# Side-chain requirements of a minibinder against an FHIPEP secretion protein

A surface that mixes charged and nonpolar groups poses a chemical problem: a binder must cover the hydrophobic parts without stripping water from charges it cannot pair. The site considered here, on an FHIPEP family type III secretion protein from Pseudomonadota, is such a surface, and the starting binder is a 94-residue helical protein. All structures and outcomes below are computed rather than measured, and real binding may differ.

Target sequence: STAWSSITAGTGRLPAVMLDHAVEQLIRQSIRATPAGNFLALPPEQANQLVEQVERIVEDQARHPLAVVASMDVRRYVRRMIEARLDWLEVYSFQELGADVQLQPIGRVIA

Starting binder: NKEIIKEIKELIKELEEAIEELEEELEEAEEDEDEEFGGLSAKELEIIIEFFKMMKDTYKRKLKRKNIPPSKLRQIRYYLKEYVEFLKKLLSLR

Predicted starting complex, target first:
Amino acid sequence: STAWSSITAGTGRLPAVMLDHAVEQLIRQSIRATPAGNFLALPPEQANQLVEQVERIVEDQARHPLAVVASMDVRRYVRRMIEARLDWLEVYSFQELGADVQLQPIGRVIA
Amino acid sequence: NKEIIKEIKELIKELEEAIEELEEELEEAEEDEDEEFGGLSAKELEIIIEFFKMMKDTYKRKLKRKNIPPSKLRQIRYYLKEYVEFLKKLLSLR
Repeated sequence: STAWSSITAGTGRLPAVMLDHAVEQLIRQSIRATPAGNFLALPPEQANQLVEQVERIVEDQARHPLAVVASMDVRRYVRRMIEARLDWLEVYSFQELGADVQLQPIGRVIA
Repeated sequence: NKEIIKEIKELIKELEEAIEELEEELEEAEEDEDEEFGGLSAKELEIIIEFFKMMKDTYKRKLKRKNIPPSKLRQIRYYLKEYVEFLKKLLSLR
């Protein structure tokens, strides 16, 4: 669709920051469910270290097309973690991307 | 753009007020050893407060920029509404 063409700037390719499985598991294990909703109870130092890795991976990249791609259940928490320092950087889940989008991993965030 | 910026400023004020109320709850939880608030430990409350303070300051700073795209303003409003709603629900468990 036109939306997916915009995501890749018409190239069909999306340079992507990936999260190692251990990082996604750290995020999952840090989600606290409360009557008010879920929140990420990841200590700020650990969150900052993950954000710094994303910053290093993207520092020499054109800002668009470019995204962090993550599992659907952690996507919103990744958005929350990077919003303050990398609000220009899009975050998608694998399910949000169409079959015609070719991910081009440019780096991987590790625990 | 003027209307959405006004809404965002109102949401930031609501966020500031909710954060202050949550800080009061944290002080009480720290004084009353092992007391939880809303099912959250003092440590978890600290994490929440630090995150929302960071986001409040971030959005206040972003609003000082010129030529903010309308799509970005709508995104900021969306996140602020979620944050305020979360904190208000949490405080209602008092």

Each design is made from, and compared with, the best so far, called the parent. Residues belong to the binder unless assigned to the target.

## 1. Positions 44, 72 and 93

The mutations are E to D at position 44, K to H at 72 and L to I at 93. E44 packs against and forms a salt bridge with target R32, K72 grazes target D87, and L93 meets target P35. Predicted affinity decreases sharply. D44 keeps the bridge but not the packing, H72 loses contact, and I93 retains its partner. G39 also loses its backbone hydrogen bond to target R32, so the shorter acid may support that arginine poorly.

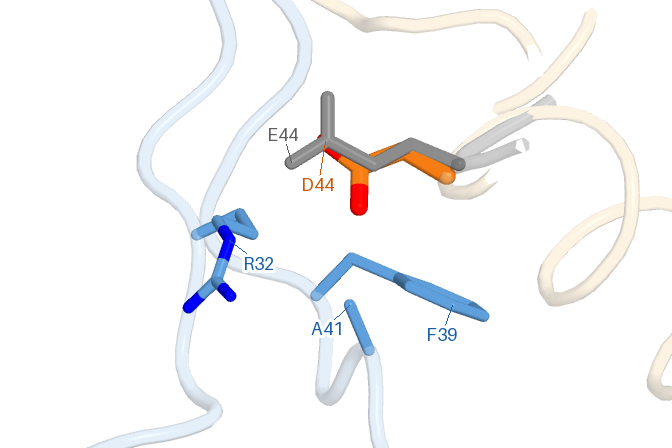
E to D at position 44 (old side chain gray, new orange), with target R32, F39 and A41 in blue. Each close-up shows one of several predicted models, with close polar atoms joined by dashes; only those that persist from model to model count as bonds in the text.

## 2. Positions 40, 83 and 89

This design changes L to N at position 40, Y to L at 83 and K to N at 89. L40 covers target T34 and F39, Y83 brushes target R80, and K89 meets target A36. The modelled interface deteriorates severely, leaving no reliable binding orientation. A polar amide over a largely nonpolar patch is one possible cause.

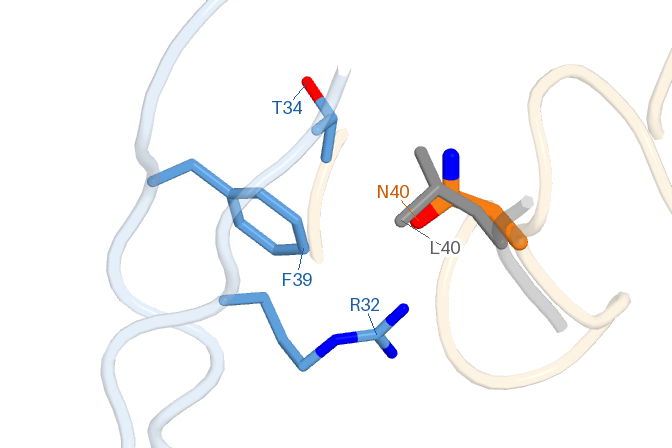
L to N at position 40, overlaid on the parent's pose beside target R32, T34 and F39.

## 3. Positions 51, 55 and 89

F to M at position 51, M to L at 55 and K to R at 89 replace residues lying against target R80, E83 and A36, respectively. Predicted affinity falls steeply. M51 loses steady contact, L55 shifts to target A84, and R89 hydrogen-bonds to the backbone of target A36. The lost aromatic packing may outweigh the gains.

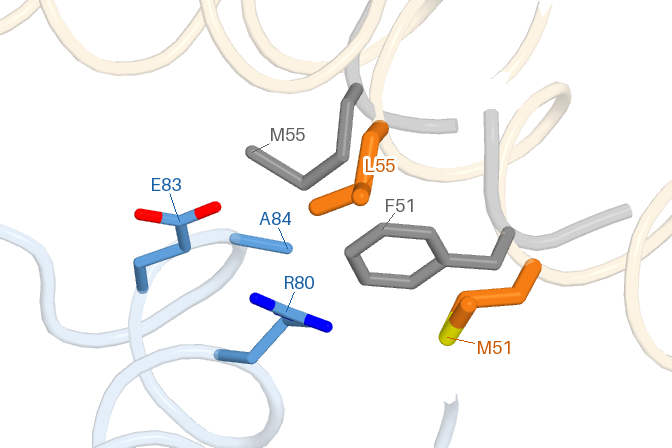
M to L at position 55 and F to M at 51, near target R80, E83 and A84.

## 4. Positions 40, 72 and 93

Here L to V at position 40 accompanies K to M at 72 and L to Q at 93. L40 spans target T34 and F39, K72 skims target D87, and L93 meets target P35. The modelled interface deteriorates greatly. M72 and Q93 keep their neighbours, but V40 reaches only target T34, suggesting that valine is too short.

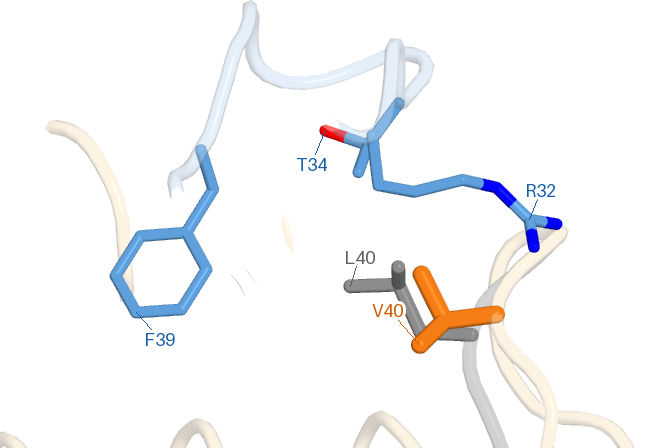
L to V at position 40, with target R32, T34 and F39.

## 5. Positions 71 and 79

S to Q at position 71 alters a residue without steady contact, while Y to I at 79 removes a ring grazing target R79 and E83. Predicted affinity decreases. I79 settles against target E83, but F51, M54 and K62 lose packing, which may account for the decline.

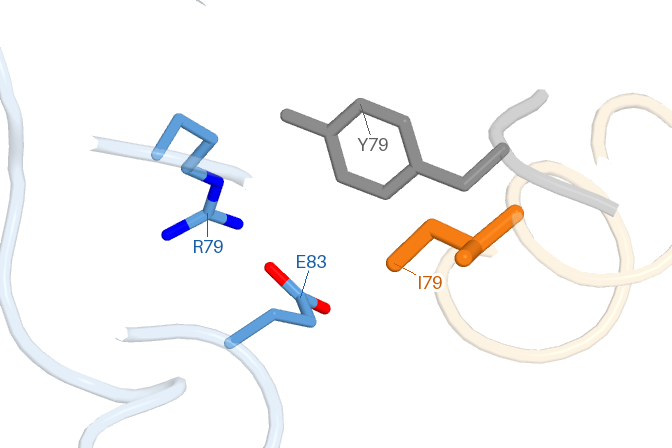
Y to I at position 79, beside target R79 and E83.

## 6. Positions 36 and 75

The mutations are E to T at position 36 and Q to N at 75. Only Q75 reaches the target, lightly touching its E83. The modelled interface deteriorates. Neither new residue makes lasting contact, and so small a change does not clearly explain the result.

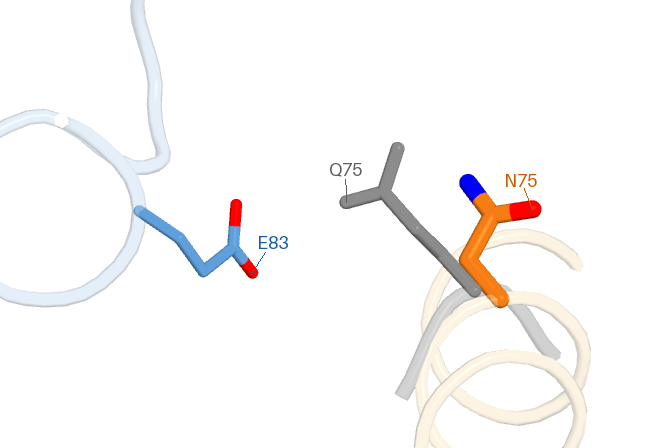
Q to N at position 75, with target E83.

## 7. Positions 59 and 79

Y to F at position 59 joins Y to I at 79. Both tyrosines brush target E83, and Y79 also skims target R79. Predicted affinity is lower. F59 remains marginal, while I79 packs against target E83. Removing two hydroxyls near this carboxylate may cost it potential polar partners.

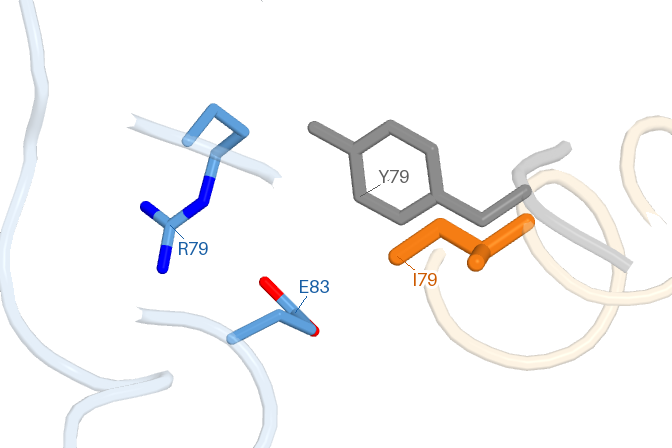
Y to I at position 79, near target R79 and E83.

## 8. Positions 44 and 48

E to Q at position 44 neutralizes the partner of target R32, and I to R at 48 replaces a residue resting on target F39. Predicted affinity drops drastically, and the binder cannot be placed reliably. Removing the salt bridge, putting a charge into a nonpolar contact, or both could be responsible.

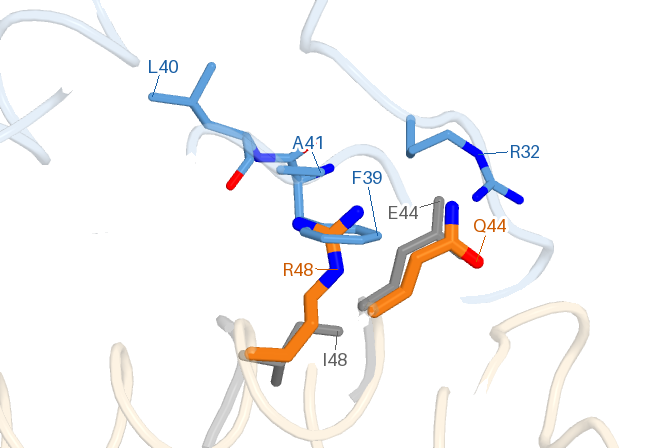
I to R at position 48 and E to Q at 44, overlaid on the parent's pose near target R32 and F39.

## 9. Positions 48 and 79

This design pairs I to L at position 48, over target F39, with Y to I at 79, at the fringe of target R79 and E83. Predicted affinity is essentially unchanged, and the parent is retained. L48 still covers target F39, and I79 meets target E83. Since both earlier I79 designs fare worse, leucine may be offsetting a penalty.

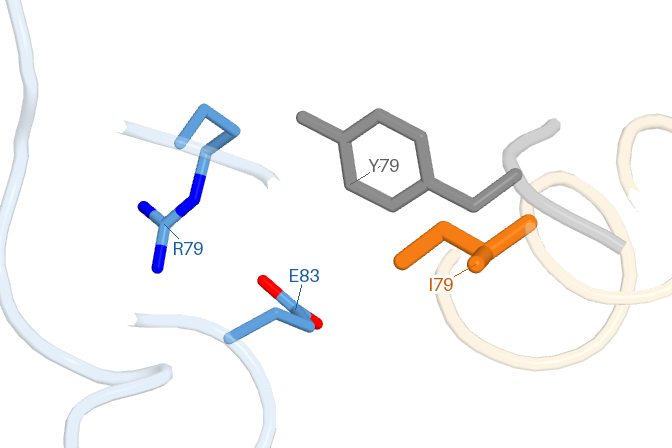
Y to I at position 79, with target R79 and E83.

## 10. Positions 48, 78 and 93

I to L at position 48 now comes with Y to K at 78 and L to S at 93. I48 contacts target F39, L93 contacts target P35, and Y78 has no steady partner. The modelled interface improves greatly, and this design becomes the parent. L48 and S93 keep those contacts, and K78 stays uninvolved. Elsewhere, M55 gains packing against target A84 and Y83 hydrogen-bonds to target E83. The helices may sit better, although no single mutation can be credited.

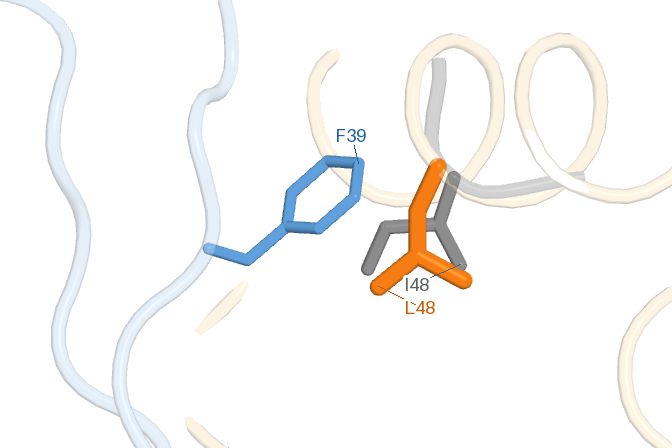
I to L at position 48, beside target F39.

## 11. Positions 38 and 63

The mutations are G to L at position 38, in a loop skimming target A33, T34 and P35, and L to M at 63, which lacks steady contact. Predicted affinity increases, and both are carried forward. L38 packs against target P35 while M63 remains uninvolved, so added nonpolar contact with the proline ring is the likelier explanation.

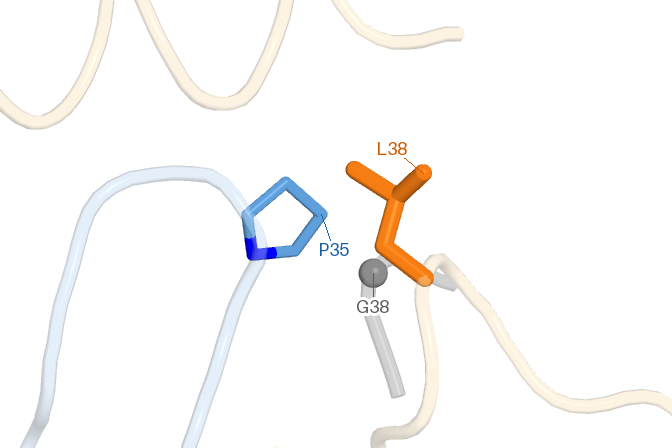
G to L at position 38, beside target P35.

## 12. Positions 44 and 48

E to W at position 44 and L to F at 48 introduce two aromatic residues. In the parent, E44 contacts target R32 and A41, and L48 covers target F39. The modelled interface deteriorates markedly. Both rings find packing, but the salt bridge disappears, and L38, L40 and I47 lose contacts. The extra bulk may displace these neighbours.

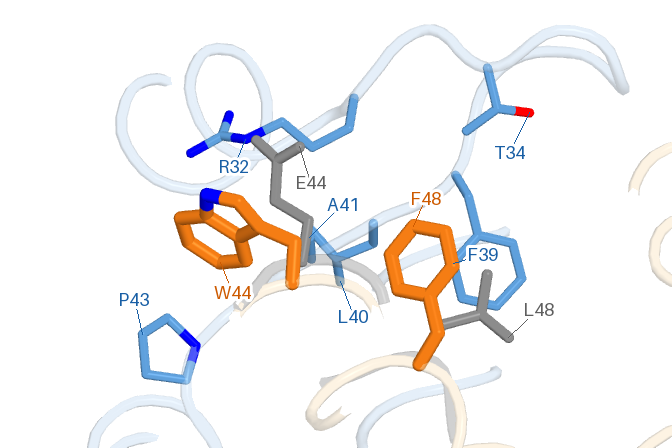
E to W at position 44 and L to F at 48, among target R32, T34, F39 and A41.

## 13. Positions 59, 86 and 93

This design combines Y to A at position 59, F to K at 86 and S to A at 93. Y59 hydrogen-bonds to target E83, F86 lies over target A36 and G37, and S93 meets target P35. A large decrease in predicted affinity follows. A93 keeps its contact, A59 has none, and K86 rests on target F39 near target R80. Charge repulsion and the missing hydrogen bond plausibly contribute.

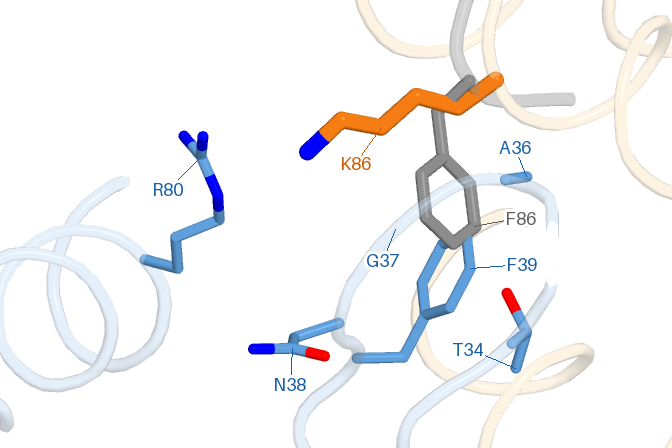
F to K at position 86, with target A36, G37, F39 and R80.

## 14. Positions 40 and 55

L to K at position 40 and M to Q at 55 make two side chains polar. L40 rests against target R32 and T34, and M55 against target E83. The modelled interface deteriorates severely, with no dependable pose. Lysine may repel the target arginine, and both mutations sacrifice hydrophobic surface.

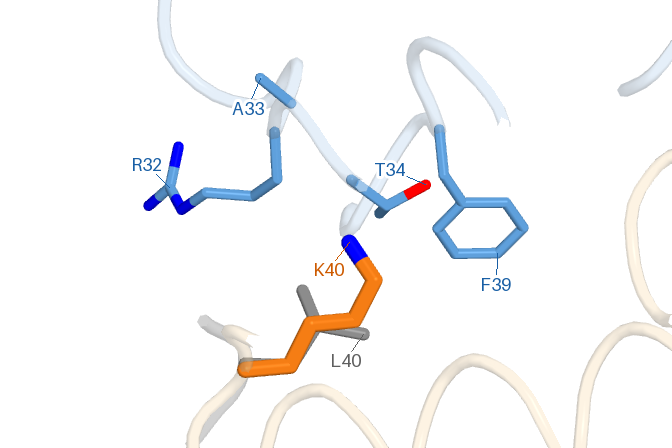
L to K at position 40, overlaid on the parent's pose near target R32, T34 and F39.

## 15. Positions 79 and 86

Y to W at position 79 enlarges a ring lying on target R79 and E83, and F to Y at 86 adds a hydroxyl near target A36 and G37. Predicted affinity decreases. Yet W79 extends to target D87, and Y86 hydrogen-bonds to target T34 and the backbone of target G37. These contacts do not explain the loss.

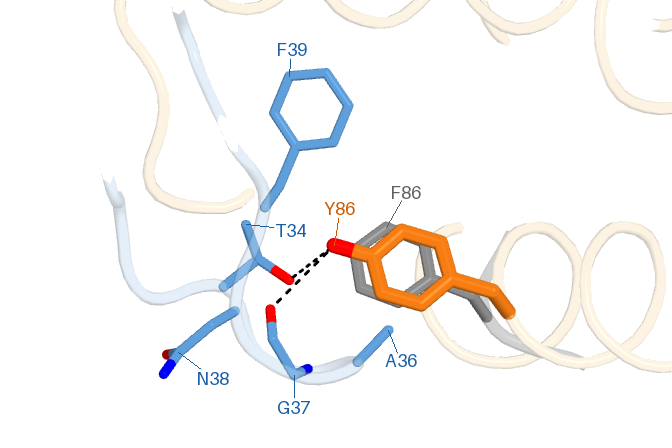
F to Y at position 86, with target T34, A36 and G37.

## 16. Positions 44 and 72

E to L at position 44 and K to H at 72 replace the salt-bridge partners of target R32 and D87, respectively. Predicted affinity falls far below the parent's. L44 touches only target A41, and H72 has no steady contact. Loss of the two charge pairs is the likely cause.

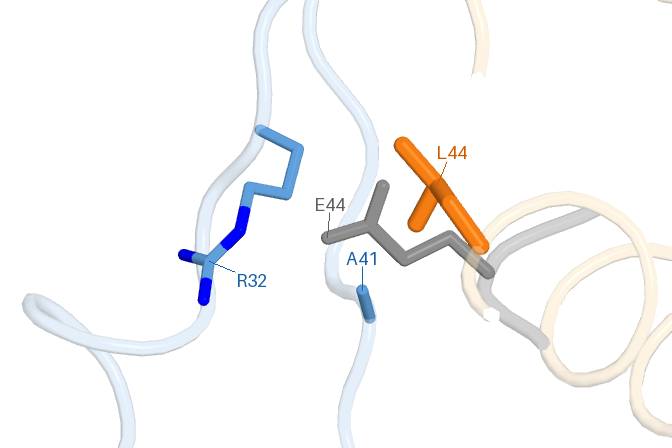
E to L at position 44, with target R32 and A41.

## 17. Positions 55, 86 and 93

The mutations are M to R at position 55, F to M at 86 and S to T at 93. M55 meets target E83, F86 covers target A36 and G37, and S93 touches target P35. The modelled interface deteriorates sharply. R55 hydrogen-bonds to the backbone of target R80 and T93 keeps its partner, but M86 makes only glancing contacts. A flexible chain probably covers this loop less well than a flat ring.

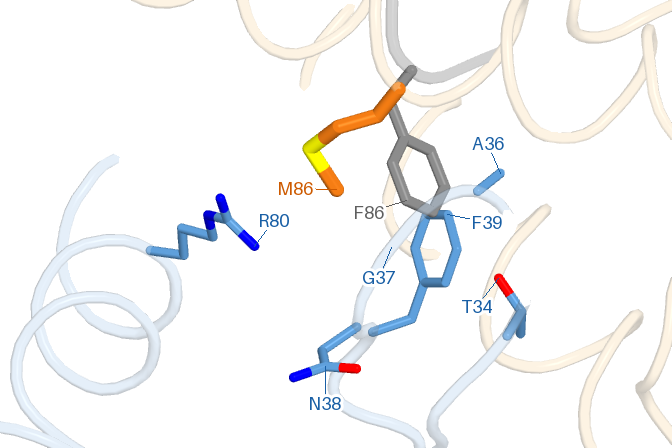
F to M at position 86, near target A36, G37, N38, F39 and R80.

## What the predictions favor

Design 11 is the best overall, with far higher predicted affinity than the start. It carries L38, L48, M63, K78 and S93.

Final binder: NKEIIKEIKELIKELEEAIEELEEELEEAEEDEDEEFLGLSAKELEILIEFFKMMKDTYKRKMKRKNIPPSKLRQIRKYLKEYVEFLKKLLSSR

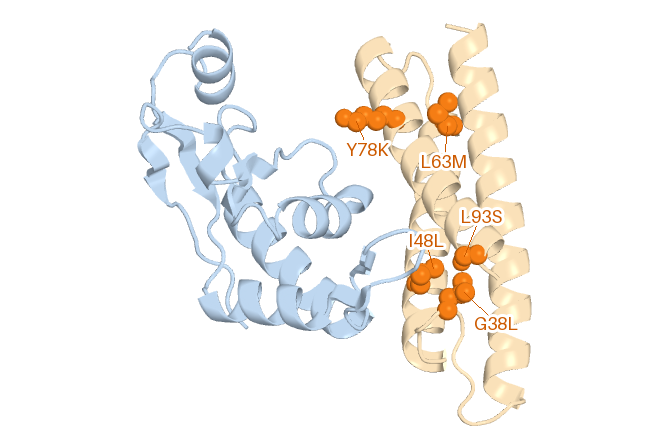
The final complex, with the target pale blue, the binder pale orange and side chains that differ from the start as orange spheres.

Because mutations come in groups, preferences at single positions are inferences. Along the target's strands and loops from R32 to P43, the predictions favor nonpolar cover: L38 on target P35, L40 on target R32 and T34, I47 on target A41 to P43, and F86 on target A36 and G37. L48, F51 and F52 gather around target F39, with F51 also reaching target R80. M54, M55 and T58 cover target E83 and A84.

Polar partners complete the modelled interface. Glutamate at 44 pairs with target R32, and every design replacing it fares much worse. Y59 and Y83 hydrogen-bond to target E83, E82 pairs with target R79, and K62 and K72 pair with target D87. The predictions disfavor short or polar residues at 40, charge or added bulk at 48, loss of the rings at 51 and 86, and positive side chains beside the target's arginines.